# Side-chain replacements in a minibinder against Mini-ribonuclease 3

The binder covered a surface of Mini-ribonuclease 3 from Natranaerobius formed by helices and an adjoining loop, where tyrosines and aliphatic side chains lay among charged, mostly basic residues. All structures and binding effects described here were computed by prediction, not measured in a laboratory.

Target sequence: MKAFEKTIEQKTKTGQFSPQSLAYLGDAVYELYVRLQSTATPYNSVSNLHENTVRLVSAPTQAVLLDKIYPKLTKEEQAIVRRGKNAKVHQPPKGVRYYEYRLATGFEALVGYLYLKEREDRIEELLINEVNRELSNEECK

Starting minibinder, 67 residues: QKFSEDEIFEFLKENPGESARYMRYIYRNYGVDFLDSLLRRFADEGAQEPLDSFFDEGSLELFREMQ

Backbone model:
Amino acid sequence: MKAFEKTIEQKTKTGQFSPQSLAYLGDAVYELYVRLQSTATPYNSVSNLHENTVRLVSAPTQAVLLDKIYPKLTKEEQAIVRRGKNAKVHQPPKGVRYYEYRLATGFEALVGYLYLKEREDRIEELLINEVNRELSNEECK
Amino acid sequence: QKFSEDEIFEFLKENPGESARYMRYIYRNYGVDFLDSLLRRFADEGAQEPLDSFFDEGSLELFREMQ
């Protein structure tokens, strides 16, 4: 990470990251967060860690999470989500609905944005309870 | 009275600001698969304004209804 820190800092200050780039970064950041939280959960086996990760990072789940956190977002954060939802994107993979893919892109753009703003505390604040709820829902079912 | 996909597509292409208002009606009367097909068609044909209108407003509320 430190090898590119100066370039990333300059682009962040000048707003030079596109919504597509934010979502690209946010995909990795969100998956890292999911893996960290899943590993910290006491009832997970290695097999469950993989299955939970696949489910939690899926477009349908990201759309659900976006819906749940949206009332907690600032106007600035909502604007980032809107830019991500409205980014011109490829057709979604087979089996993924177009509207879910667009919503998931908005969610990932927000996560990427917060990461670049060094607001990992905000990512946790928005997502810790919602991700735990999704993990607990699977275990309770 | 139901309209064809072509009729709805052309109406919303000519009236892109109506997309957010009409998508709930479309979902309720034609179902999720029809709505998804319509959204994909807008994307494939480069009709960005109806898509932007839908996703600017109402998309999360409609998604909640679909769940």

Each variant was compared with the parent sequence, meaning the best design up to that point. All replacements were in the binder.

## A43H and S59D

A43 in helix 3 rested against target Y98, and S59 in helix 5 hydrogen-bonded to target K85. Replacing both was predicted to improve binding, and the variant became the parent sequence. H43 kept the Y98 contact, reached target Q91 and hydrogen-bonded to the backbone of target V89. D59 formed a salt bridge with K85 and contacted target Y99. Longer reach and charge pairing may both have helped.

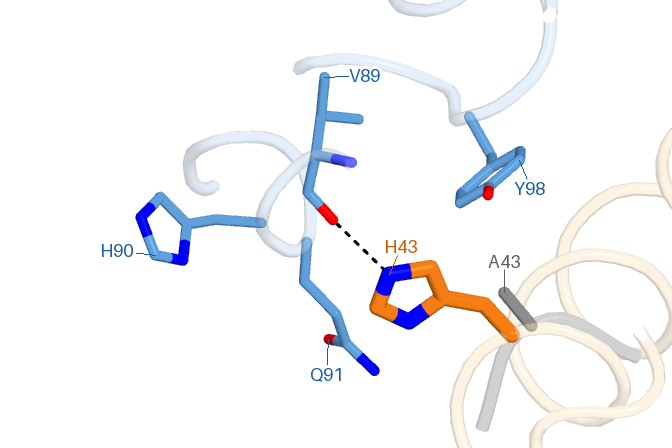
A43H beside target V89, H90, Q91 and Y98, with the old side chain gray, the new one orange and target residues blue. Each close-up shows one of several predicted models, with close polar atoms joined by dashes; the text goes by what most predictions agree on, which may be fewer bonds.

## D36F and L62W

D36 lay against target R97 and hydrogen-bonded to the backbone of target Y98, while L62 touched target Y99. The variant was far inferior by the score and had no reliable binding mode. Phenylalanine cannot reproduce the aspartate's hydrogen bond, and either ring may have been too bulky.

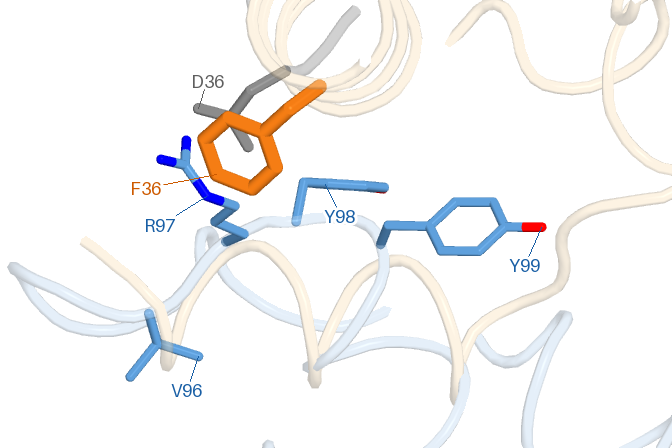
D36F overlaid on the earlier design's pose, near target V96, R97, Y98 and Y99.

## M23R, D59N and M66L

M23 grazed target Y99, M66 packed against it, and D59 paired with target K85. These replacements were predicted to impair binding. R23 made no stable contact, L66 stayed on Y99, and N59 touched target L103 instead of K85. Losing the salt bridge was one plausible cause.

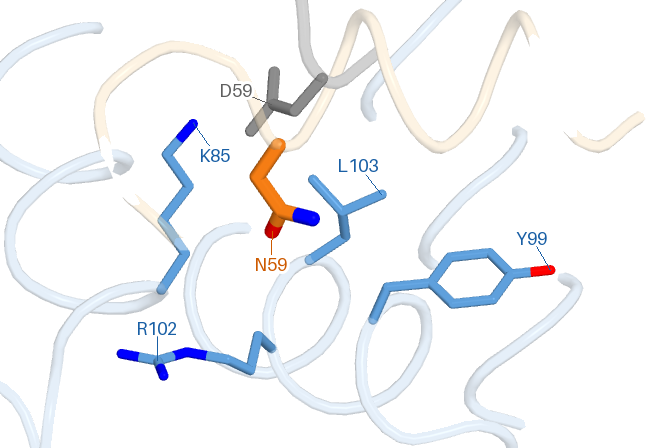
D59N with target K85, Y99, R102 and L103.

## R40K and D59N

R40 hydrogen-bonded to target Q91 and the V96 backbone and leaned on Y98; D59 bridged to target K85. The pair was predicted to impair binding severely, leaving the binder's placement uncertain. Lysine retains the charge but not arginine's branched hydrogen-bonding group, which may have compounded the neutralization of position 59.

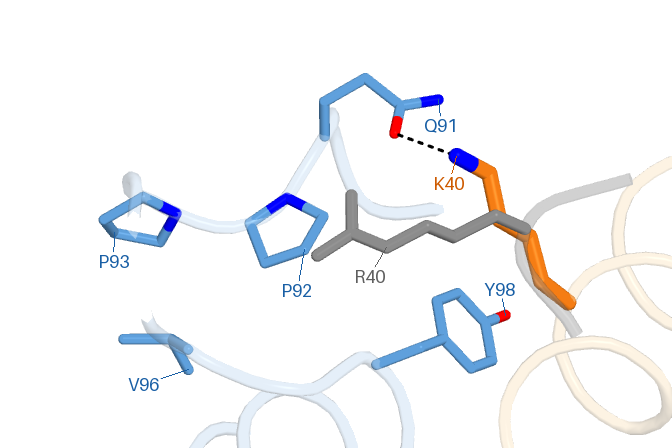
R40K with target Q91, P92, P93, V96 and Y98.

## G17E and F42L

Neither G17 in helix 2 nor F42 in helix 3 touched the target consistently. The variant was superior by the score and became the parent sequence. Neither new residue made a stable contact, although the backbones of binder R40 and F55 gained hydrogen bonds to target Q91 and K85, respectively. The effect was presumably indirect, perhaps because glutamate suits a helix better than glycine.

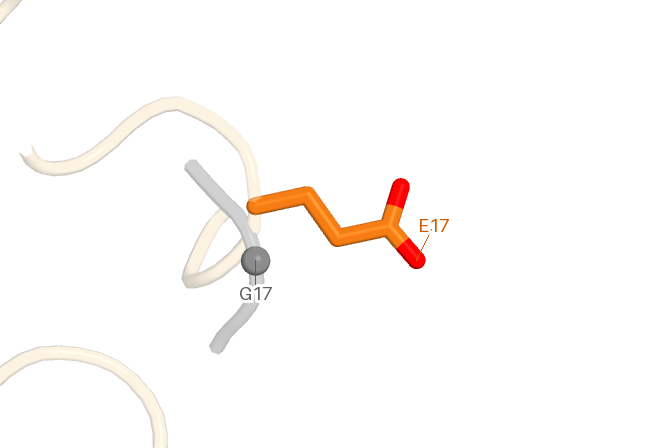
G17E, with no target residue close enough to be drawn.

## D36W and D59V

D36 contacted target R97 and the Y98 backbone, while D59 engaged target K85 and L103. This variant scored far below the parent sequence, and no dependable complex emerged. Removing two carboxylates facing a basic surface probably cost both hydrogen bonding and charge complementarity.

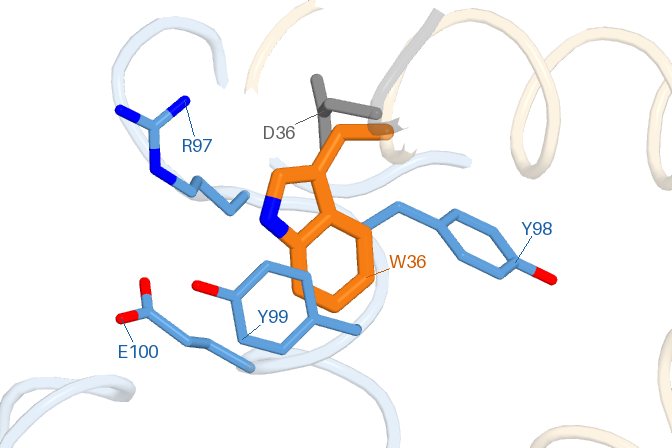
D36W overlaid on the earlier design's pose, near target R97, Y98, Y99 and E100.

## F63A and R64L

Binder F63 packed against target A63, V64, D67, Y99 and L103, and binder R64 formed a salt bridge with D67. The replacements were predicted to impair binding greatly, and the model could not place the binder with confidence. Alanine probably left the largely nonpolar patch unfilled, while leucine could not pair with the aspartate.

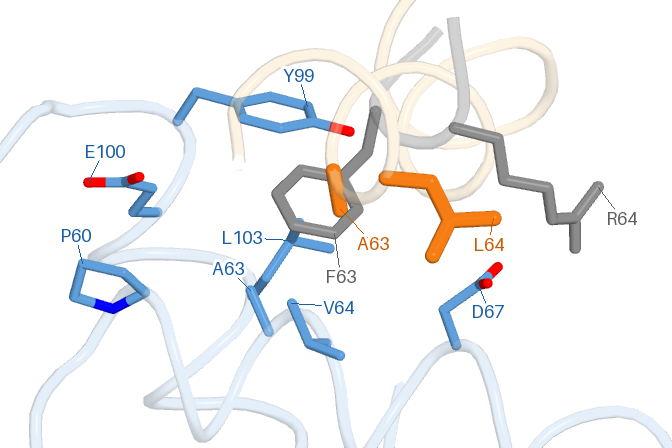
F63A and R64L with target P60, A63, V64, D67, Y99, E100 and L103.

## D36I and H43Q

D36 met target R97 and the Y98 backbone; H43 touched target Q91 and hydrogen-bonded to Y98 and the V89 backbone. The variant was markedly inferior by the score, with no trustworthy pose. Every nonpolar replacement of D36 had now coincided with this result, suggesting that its polar group mattered, although none was tested alone.

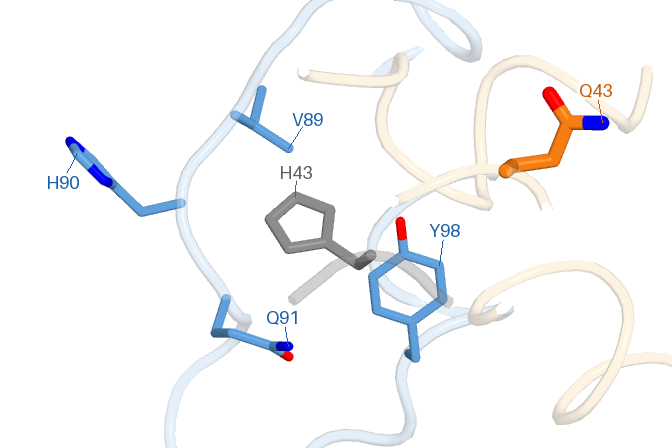
H43Q overlaid on the earlier design's pose, near target V89, H90, Q91 and Y98.

## P50V, D52V and F54I

In helix 4, P50 and F54 had no lasting target contact, while D52 formed a salt bridge with target R102. Together the replacements were predicted to improve binding greatly, and all were carried into the parent sequence. V50 made no stable contact, V52 gave up the salt bridge and touched target N86, and I54 grazed target Y99. Elsewhere, binder R40 gained hydrogen bonds to the backbones of target P92 and P93. A reshaped helix 4 may have seated the binder better, but no single replacement could be credited.

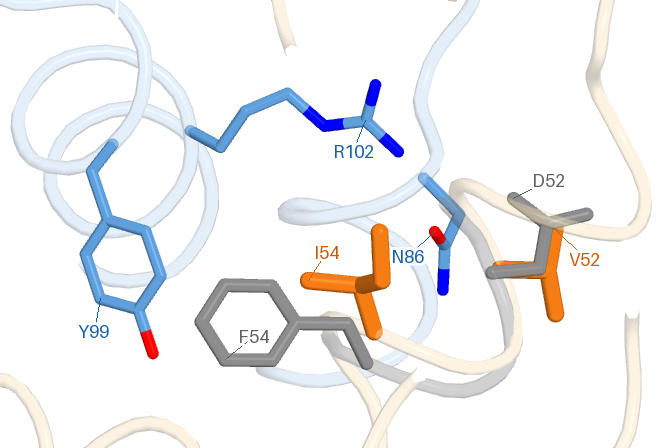
D52V and F54I with target N86, Y99 and R102.

## R40E and F55I

R40 hydrogen-bonded to target Q91, P92, P93 and V96, and F55, in a binder loop, packed against target Y98, Y99 and R102. A large impairment of binding was predicted, and the pose became unreliable. Glutamate cannot donate hydrogen bonds to backbone carbonyls, and isoleucine lacks a flat aromatic face; either could have contributed.

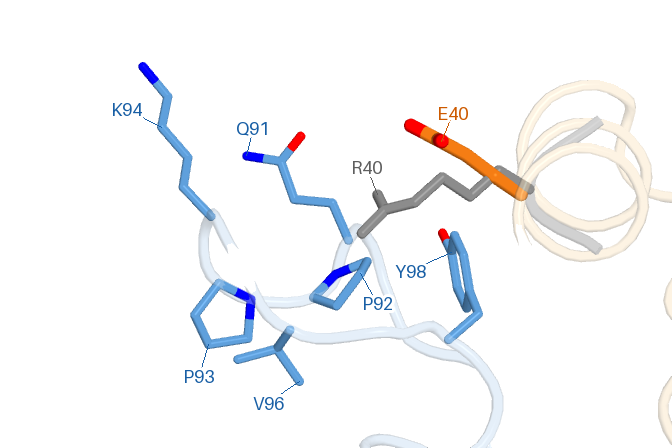
R40E with target Q91, P92, P93, K94, V96 and Y98.

## H43K and D59A

H43 contacted target Q91 and hydrogen-bonded to Y98, while D59 paired with target K85. The variant was inferior by the score. K43 still touched both residues but hydrogen-bonded to the target V89 backbone instead. A59 kept a backbone hydrogen bond to target Y99 without the salt bridge. Shifting charge toward positive probably suited this basic surface poorly.

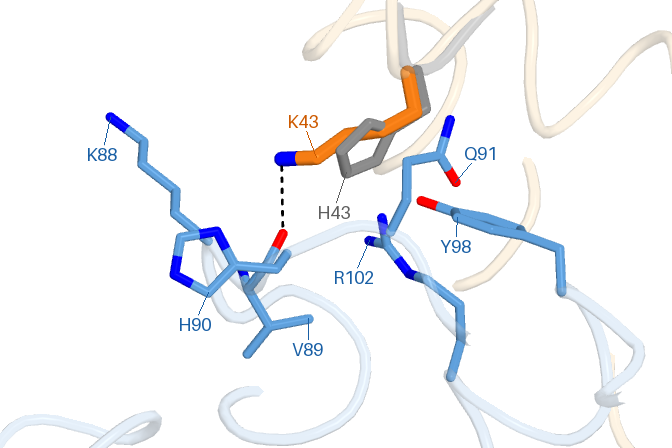
H43K with target K88, V89, H90, Q91, Y98 and R102.

## H43A, L51I and D59N

H43 engaged target Q91 and Y98, L51 brushed target N86, Y98 and R102, and D59 bridged to target K85. The combination was predicted to impair binding substantially. I51 packed against Y98 and R102, but A43 retained only Y98 and N59 had no stable partner. The lost polar interactions apparently outweighed any added packing.

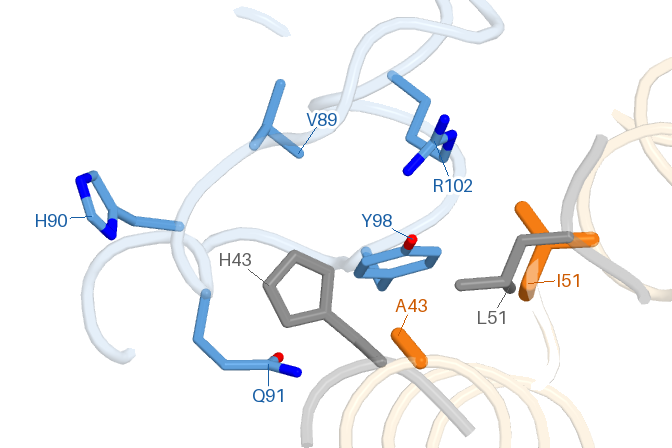
H43A and L51I with target V89, H90, Q91, Y98 and R102.

## I54K and R64H

I54 lightly touched target Y99, and R64 was paired with target D67. By the score, the variant was far inferior. K54 had no steady contact, H64 made a hydrogen bond in place of the salt bridge, and binder F55 lost its packing on target Y98 and Y99. Weaker charge pairing or a disturbance around F55 could explain the decline.

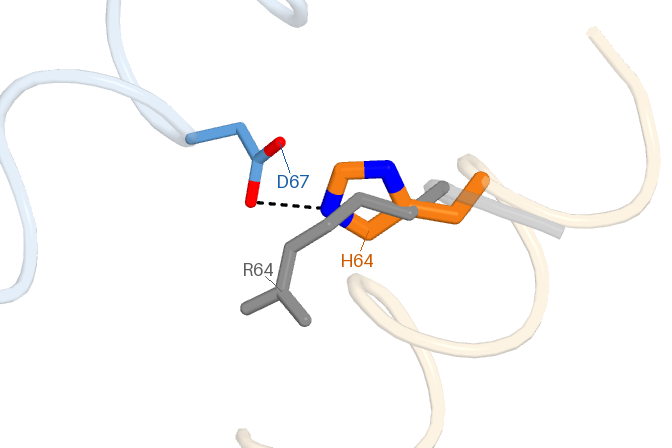
R64H with target D67.

## L39Y and F55H

Both L39 and F55 lay against target Y98 and Y99, with F55 also reaching target R102. Their replacement was predicted to impair binding sharply. Y39 retained both tyrosines, whereas H55 only skimmed target R82 and K85. Binder R40 also lost hydrogen bonds to the target loop. The polar imidazole may have suited the tyrosine surface poorly, or the larger Y39 may have shifted the binder.

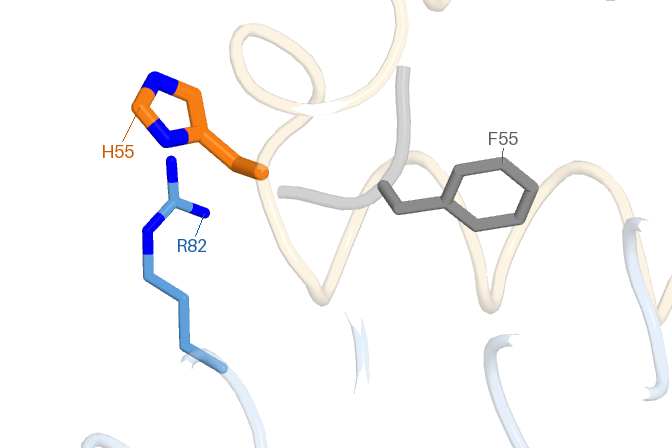
F55H near target R82, with the old binder overlaid on the new pose.

## V52F and F55L

V52 touched target N86, and F55 covered target Y98, Y99 and R102. The variant proved much inferior by the score. F52 stayed on N86, while L55 kept Y99 and R102 and made a backbone hydrogen bond to target K85, but lost Y98. Leucine may have been too small to span both tyrosines, though F52 could also have contributed.

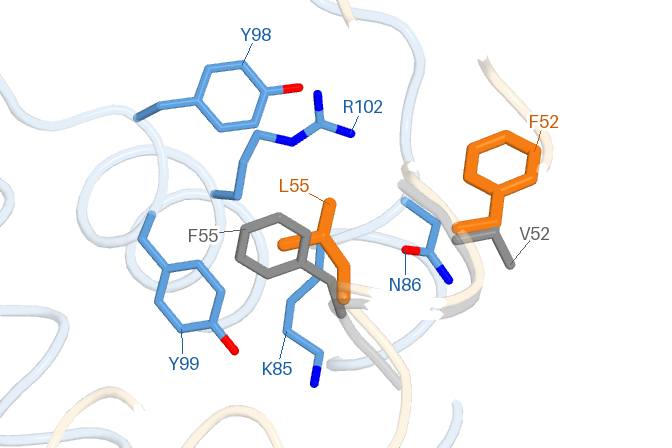
F55L and V52F with target K85, N86, Y98, Y99 and R102.

## L62F and F63L

L62 rested on target Y99, and binder F63 contacted target A63, V64, Y99, E100 and L103. The exchange was predicted to impair binding considerably. F62 remained on Y99, but L63 reached only target A63 and L103. The ring at position 62 apparently did not compensate for reduced coverage at position 63.

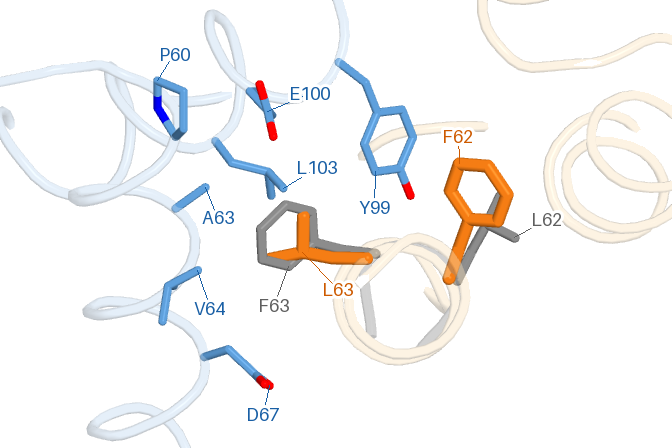
F63L and L62F with target P60, A63, V64, D67, Y99, E100 and L103.

## The resulting design

The best design carried G17E, F42L, A43H, P50V, D52V, F54I and S59D. It was far superior to the start by the score, and its interface was predicted with confidence.

Final sequence: QKFSEDEIFEFLKENPEESARYMRYIYRNYGVDFLDSLLRRLHDEGAQEVLVSIFDEGDLELFREMQ

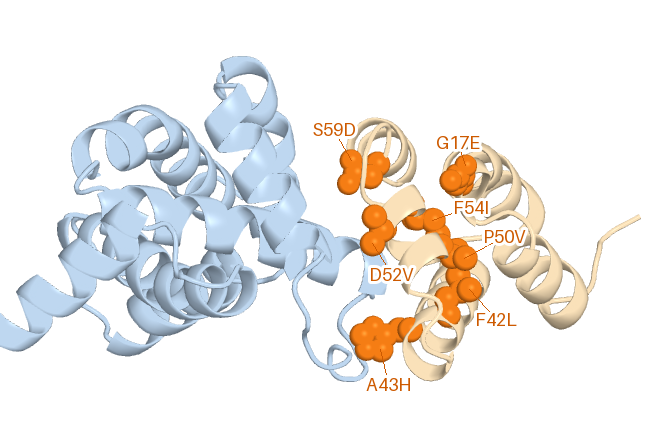
The final complex, with the target pale blue, the binder pale orange and side chains differing from the start as orange spheres.

## What the predictions favored

The predictions favored nonpolar coverage of target Y98, Y99 and the neighboring helical patch, chiefly by phenylalanines at binder positions 55 and 63, supported by L39, L60, L62 and M66. At the target's 91–96 loop, they favored arginine at binder position 40 for backbone hydrogen bonding, with histidine at 43 against target Q91 and Y98. Binder D36 supplied a hydrogen bond to the Y98 backbone.

Complementary charges surrounded this center: binder D33, D56 and D59 paired with target R97, R82 and K85, respectively, and binder R64 with target D67. Not every salt bridge was needed, since the best design had valine at 52, with nonpolar residues also at 50 and 54.

The predictions disfavored variants with nonpolar residues at 36, neutral residues at 59, smaller side chains at 55 or 63, or loss of arginine at 40 or 64. Because replacements were always tested in combination, these position-specific preferences remained inferences.